Tuning a minibinder against a Bifidobacterium phosphatase domain protein

The target is a phosphotyrosine protein phosphatase I domain-containing protein from Bifidobacterium.

Target sequence: MRIMFVCHGNVCRSALSEYLLRDALPNVTVTSSGLLYFEGHPMERHYVRELASHHIDGTPHRSRHITDAMVDGNNAILVFTDAQLSELLQEYPMAARKTYLIDDFANLAHACLSDGDFAQAATIGERFEIMQMNEPFKRPTLPRAKEIEDPYGGTDALYTEVAQAIEANIRTIADALTK

Starting binder sequence: SDKERMFYYLRKLMRAARNPDTTDEEIIAIMEKARNAVEDVIKNGEADEDDVDVQYSLAKLEHQARRIAKAQ

Predicted starting complex, target first:
Amino acid sequence: MRIMFVCHGNVCRSALSEYLLRDALPNVTVTSSGLLYFEGHPMERHYVRELASHHIDGTPHRSRHITDAMVDGNNAILVFTDAQLSELLQEYPMAARKTYLIDDFANLAHACLSDGDFAQAATIGERFEIMQMNEPFKRPTLPRAKEIEDPYGGTDALYTEVAQAIEANIRTIADALTK
Amino acid sequence: SDKERMFYYLRKLMRAARNPDTTDEEIIAIMEKARNAVEDVIKNGEADEDDVDVQYSLAKLEHQARRIAKAQ
């Protein structure tokens, strides 16, 4: 099972999400990339510190620009805003059925867990296949997905709010894929 | 500071881009103010063109320009 997070710069939201989910789900291959041409940059310092408080080392991270191979090589692609979703699918329309807002993915995974849809699943990959199969039937009753804005260059409070939203989504996803 | 003004206009740009009532002319005007703020950061010596915040801001502006061009 391969999951890629995509934001704009790949130094805040997608970088943090990669490290948090990889730590929570060691049997899932987790990567990240960005829609901007902003390669080779380390994770933003607020989020290096955030990860350090969870005993996770974010310092090896270097930003990458998204490629065709990255899109093709992942089972799910998670983005943070409707604008990013629209931008990604304009360039990579073949990814439409595997690209989600992170909050939407969390809501769908939680709904499938709560409804007992994972009872016959043996692996995380099988749980993801069940999520894709059931999405059309869950969609009408899922909560509205929340966007997570770009914290870069913002206040400490903004960095904290964005980190908390991501951490909540990651916790929901990890729980739904393992419990 | 010049960097504070640079980030102010980048955030204003993102807010405007989310509003469906915002015209392309209004978005382009904000982009121009953001670009001028980036130029002032360099011109007034707060940073050079290799500065990470400058590079991020320019990458963001270039990305938004591509979005407008594709939306035609």
């Amino acid at each position: 099972m391969r999951i890629m997070f995509v934001c704009h710069g790949n130094v805040c939201r997608s970088a943090l999400s990669e490290y948090l989910l990889r730590d929570a789900l060691p049997n899932v291959t987790v990567t990240s990339s960005g829609l901007l041409y902003f390669e080779g940059h380390p994770m933003e310092r607020h989020y290096v510190r955030e990860l350090a408080s969870h005993h996770i080392d974010g310092t090896p991270h270097r930003s990458r620009h998204i490629t065709d191979a990255m899109v093709d090589g992942n089972n799910a692609i998670l983005v943070f805003t409707d604008a990013q979703l629209s931008e990604l699918l304009q360039e990579y329309p073949m990814a439409a059925r595997k690209t989600y807002l992170i909050d939407d993915f969390a809501n769908l995974a939680h709904a499938c867990l709560s409804d007992g849809d994972f009872a016959q699943a043996a692996t995380i990959g099988e749980r993801f296949e069940i999520m894709q199969m059931n999405e059309p039937f869950k969609r009408p009753t899922l909560p509205r997905a929340k966007e997570i804005e770009d914290p870069y260059g913002g206040t400490d409070a903004l960095y904290t709010e964005v980190a908390q939203a991501i951490e909540a989504n990651i916790r929901t996803i990890a729980d739904a894929l393992t419990k | 500071s010049d960097k504070e003004r640079m980030f102010y206009y980048l955030r204003k740009l993102m807010r405007a881009a989310r509003n469906p009532d915002t015209t392309d002319e209004e978005i382009i005007a904000i982009m121009e103010k953001a670009r001028n703020a980036v130029e002032d950061v360099i011109k007034n010596g707060e940073a050079d063109e290799d500065d990470v915040d400058v590079q991020y801001s320019l990458a963001k502006l270039e990305h938004q320009a591509r979005r407008i061009a594709k939306a035609q």

The structures and binding outcomes described here all come from computational prediction, and none has been measured.

What does D53I, in the binder's third helix, do to the starting design? It is predicted to diminish binding. Asp53 rests against the target's Tyr152 and hydrogen-bonds to it, while isoleucine keeps only the packing, so the lost bond is the likely cost. The starting design remains the reference, the best design so far, on which each step builds.

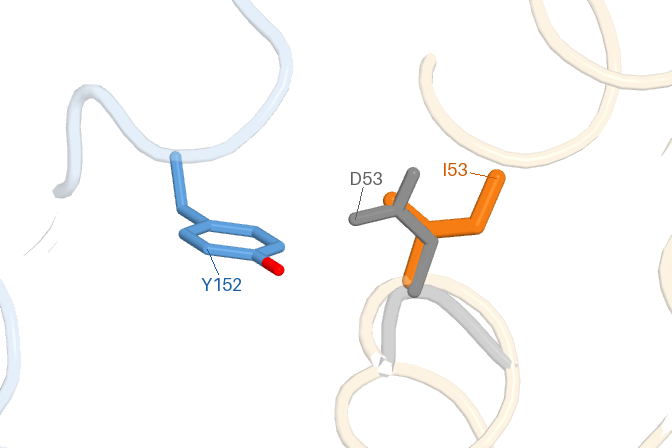
D53I beside the target's Tyr152, with the old side chain in gray, the new one in orange and the target in blue. These views use one predicted model apiece and draw its polar contacts as dashes; a bond that most other predictions lack is treated as absent in the text.

How does H63Y, farther along that helix, compare? The calculation has no real preference, and histidine stays. Both rings lie against the target's Leu35, Leu36 and Glu87 and hydrogen-bond to Glu87. Tyrosine also reaches target His8, to no evident benefit.

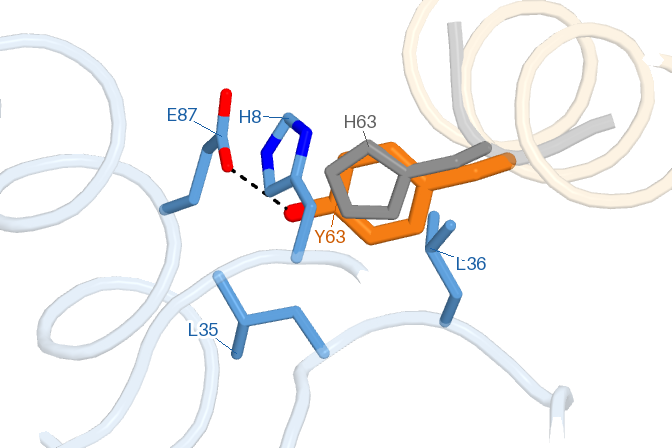
H63Y with the target's His8, Leu35, Leu36 and Glu87.

What happens when R66A shortens a side chain near the end of the third helix? Predicted binding is about the same, and the reference stands. Arg66 leans on the target's Tyr37, whereas alanine has no lasting partner. A salt bridge appears between binder Arg11 and target Glu149, which could mask a small loss.

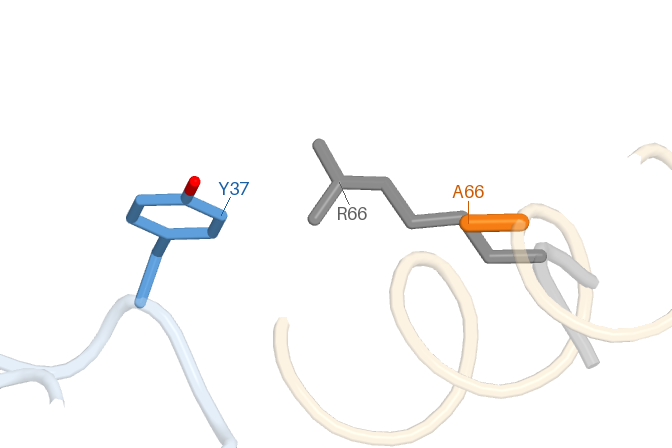
R66A near the target's Tyr37.

Does F7P, in the first helix, make a difference? Hardly any, by the calculation, and it is not kept. Phe7 sits against the target's Tyr152 and Gly153, while proline only grazes Gly153. Some third-helix packing is lost too, but neighbors may compensate: binder Leu10 meets target Tyr152, and binder Arg11 engages target Glu149 and Gly153.

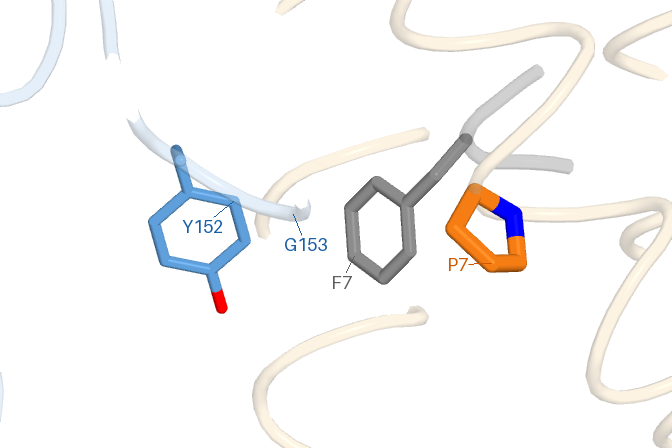
F7P beside the target's Tyr152 and Gly153.

What about an aromatic ring at binder position 66, with R66F? This step is neither favored nor disfavored, so arginine remains. Although aromatic rings often stack, phenylalanine makes no stable contact with the target's Tyr37, which arginine does reach.

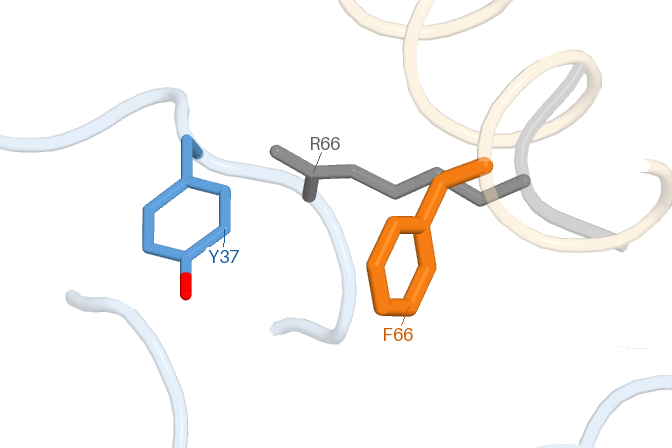
R66F near the target's Tyr37.

How does a branched side chain fare there, with R66I? Predicted binding again holds level, and the reference is unchanged. Isoleucine also lets go of the target's Tyr37. Since alanine, phenylalanine and isoleucine all do so without penalty, that contact probably contributes little.

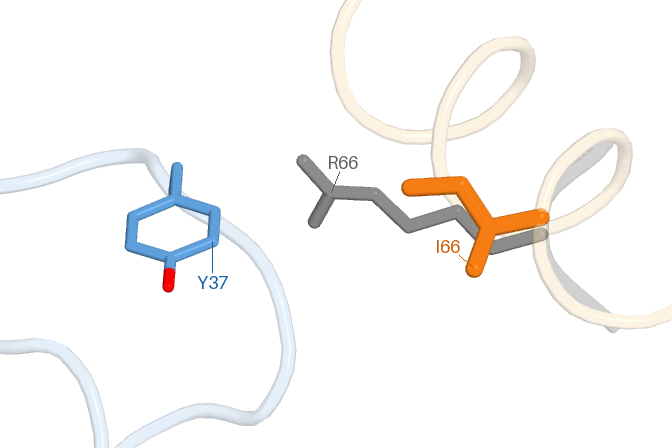
R66I near the target's Tyr37.

What comes of Q55M, earlier in the third helix? It is strongly disfavored by the calculation and is dropped. Gln55 hydrogen-bonds to the target's His41, where methionine merely packs. Elsewhere, binder Phe7 leaves target Tyr152 and Gly153, while binder Arg35, Ile42 and Glu49 meet target Tyr37, His41 and Arg45, respectively. Replacing the polar amide may shift how the whole binder sits.

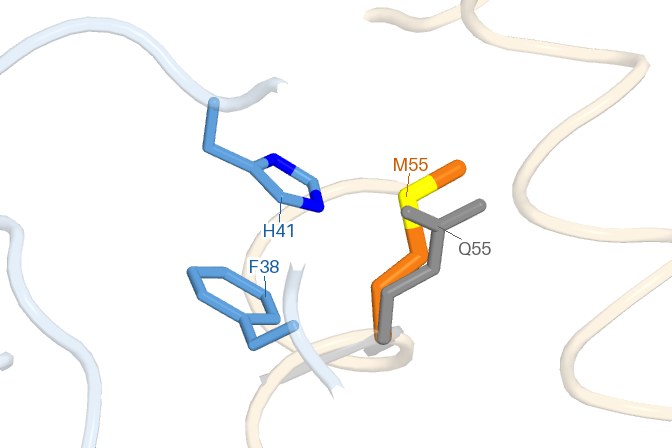
Q55M with the target's Phe38 and His41.

Back in the first helix, what does R11Q do? This mutation is predicted to boost binding. Arg11 only brushes the target loop around Glu149 to Gly154. Glutamine hydrogen-bonds to that loop's backbone at Asp150 and Tyr152 and fits against its Gly154. An amide can both donate and accept hydrogen bonds, which suits exposed backbone, and this closer fit plausibly explains the gain. Binder Met14 also settles against target Asp150. The R11Q design becomes the reference.

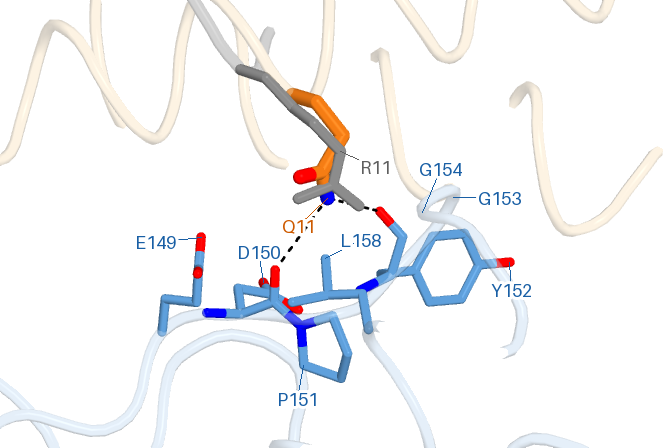
R11Q alongside target residues Glu149 through Gly154 and Leu158.

Does A71S, at the tip of the third helix, matter? It leaves predicted binding essentially unchanged and is not carried forward. Neither alanine nor serine keeps up any contact with the target.

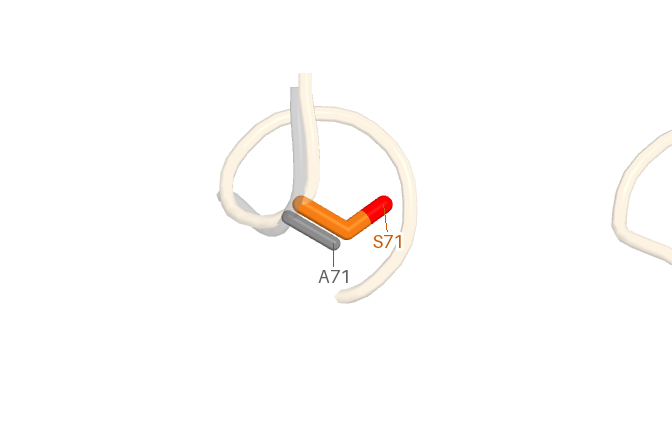
A71S, with no target residue near enough to be drawn.

What if Q55E turns the amide at binder position 55 into an acid? The calculation disfavors it, so Gln55 stays. Glutamate retains the hydrogen bond to the target's His41 and adds packing against its Phe38, so the local contacts do not explain the decline. However, binder Gln11 loses its backbone bonds to target Asp150 and Tyr152. Both replacements of Gln55 thus cost first-helix contacts, suggesting that glutamine helps seat the binder as a whole.

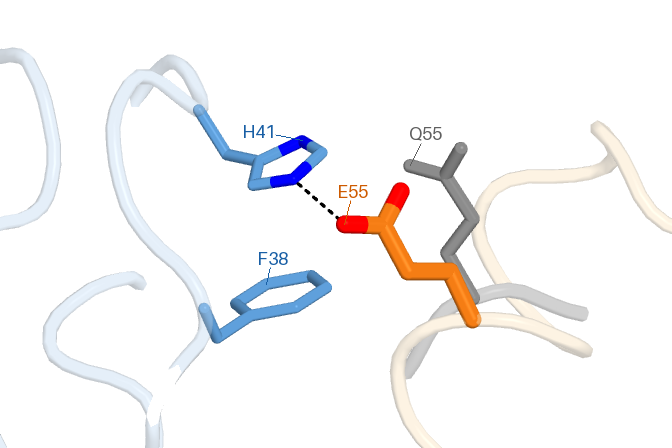
Q55E with the target's Phe38 and His41.

How does V52T, which adds a hydroxyl early in the third helix, turn out? The calculation rates it about level with the reference, and valine is retained. In that design Val52 touches the target's His41, while the similarly shaped threonine only skims target Phe38, His41 and Tyr152. This packing appears dispensable.

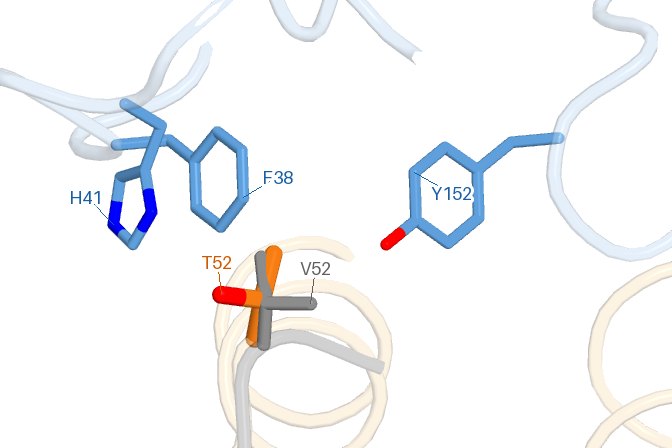
V52T near the target's Phe38, His41 and Tyr152.

What follows when Y56E puts an acid in place of a third-helix ring? Binding is predicted to diminish sharply, and the mutation is discarded. Tyr56 nestles among the target's Gly9, Val11, Leu36, Phe38 and Tyr152 and hydrogen-bonds to its Asp150. Glutamate holds none of these contacts, and the binder docks differently. A negative charge probably suits neither the largely nonpolar surroundings nor the nearby aspartate.

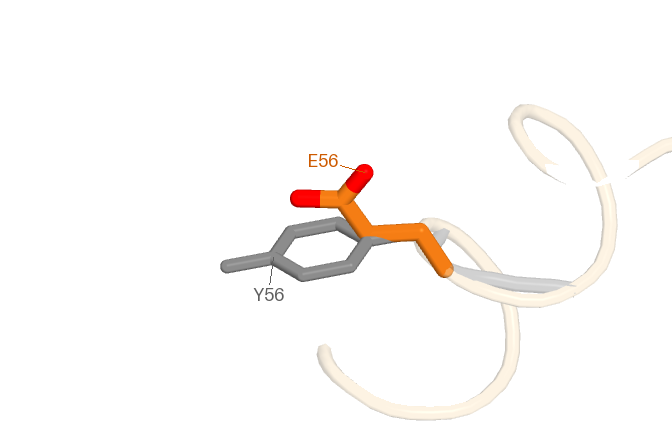
Y56E, with the old binder overlaid on the new pose and no target residue near enough to be drawn.

And a neutral amide at the same spot, with Y56N? It is heavily disfavored as well, so tyrosine stays. Asparagine finds no steady hold on the target, and the binder again changes position. Charge therefore cannot be the whole story: the likelier common cause is losing the large ring and its well-placed hydroxyl.

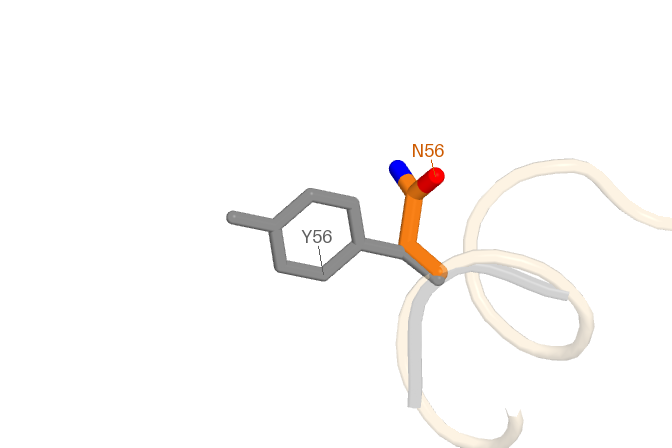
Y56N, with the old binder overlaid on the new pose and no target residue within drawing range.

One helical turn along, what is the effect of K60F? It is favored by the calculation. Lys60 hydrogen-bonds to the target's His8 and forms a salt bridge with its Asp150, but also lies near the positively charged target Arg13. Phenylalanine gives up those polar bonds and keeps the packing against target His8 and Leu36. Relief from charge repulsion, along with a nonpolar fit, may outweigh the loss. Meanwhile, binder Arg18 reaches target Thr81, and binder Arg67 loses its salt bridge to target Glu87. K60F joins R11Q in the reference.

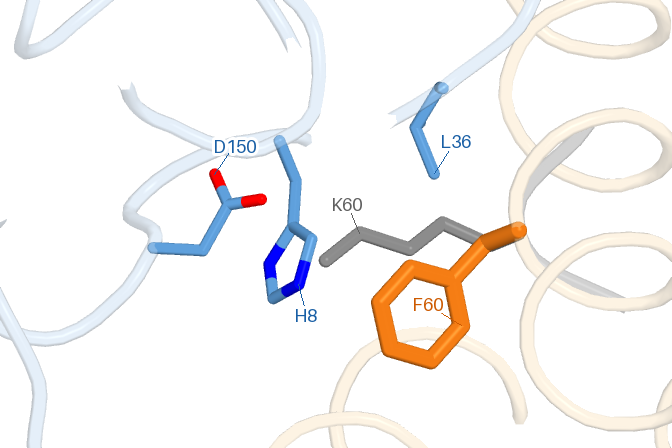
K60F with the target's His8, Leu36 and Asp150.

What changes when F60L trades that ring for an aliphatic side chain? Predicted binding barely moves, and Phe60 is kept. Leucine still meets the target's Leu36 but no longer its His8, suggesting that being uncharged and nonpolar matters more here than being aromatic. Binder Leu10 gains contact with target Tyr152, while binder Gln55 loses its bond to target His41, another sign that this bond alone does not explain glutamine's value.

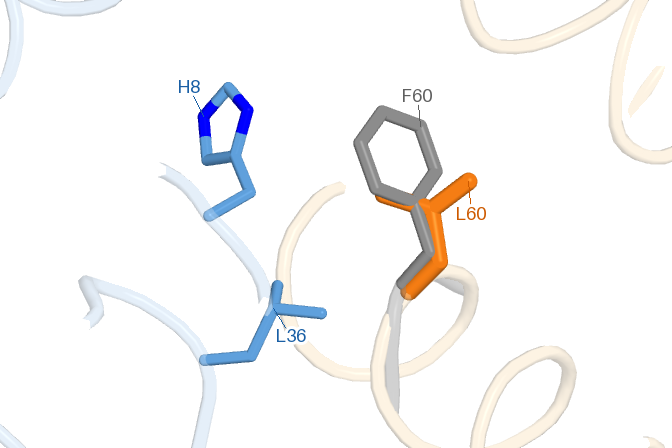
F60L with the target's His8 and Leu36.

What does restoring the first helix's arginine with Q11R do, now that Phe60 is present? It is predicted to neither boost nor diminish binding appreciably, so Gln11 remains. This time arginine makes the same backbone bonds to the target's Asp150 and Tyr152 as glutamine. It also forms a salt bridge with target Glu149 as binder Arg15 loses its own, and binder Arg18 leaves target Thr81. The earlier gain therefore seems to reflect engagement of the loop, which either residue can achieve in this setting.

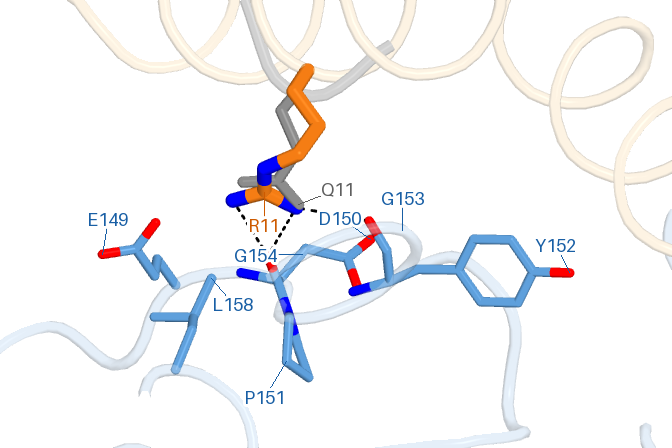
Q11R alongside target residues Glu149 through Gly154 and Leu158.

The best design overall carries R11Q and K60F. It is strongly favored by the calculation over the starting binder, and its interface is predicted with confidence.

Final binder sequence: SDKERMFYYLQKLMRAARNPDTTDEEIIAIMEKARNAVEDVIKNGEADEDDVDVQYSLAFLEHQARRIAKAQ

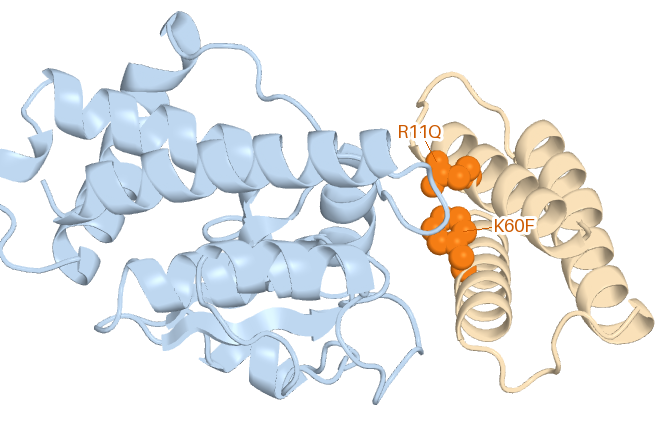
The whole final complex, with the target in pale blue, the binder in pale orange and the side chains changed by R11Q and K60F as orange spheres.

So what does this target want from a binder? The predictions favor a third helix anchored by Tyr56, its ring among the target's Val11, Leu36, Phe38 and Tyr152 and its hydroxyl bonded to target Asp150. Around that anchor they prefer a neutral glutamine at 55, a hydrogen-bonding aspartate at 53, and a nonpolar phenylalanine or leucine at 60. Position 63 accepts histidine or tyrosine, both rings that can bond to target Glu87. In the first helix, they favor a side chain at 11 that hydrogen-bonds to the target's loop backbone, as glutamine does and arginine can alongside Phe60.

Binder positions 7, 52, 66 and 71 tolerate the mutations tried but gain nothing from them. The choices to avoid, by these predictions, are smaller polar residues at 56, methionine or glutamate at 55, isoleucine at 53, and a positively charged lysine at 60 beside the target's Arg13.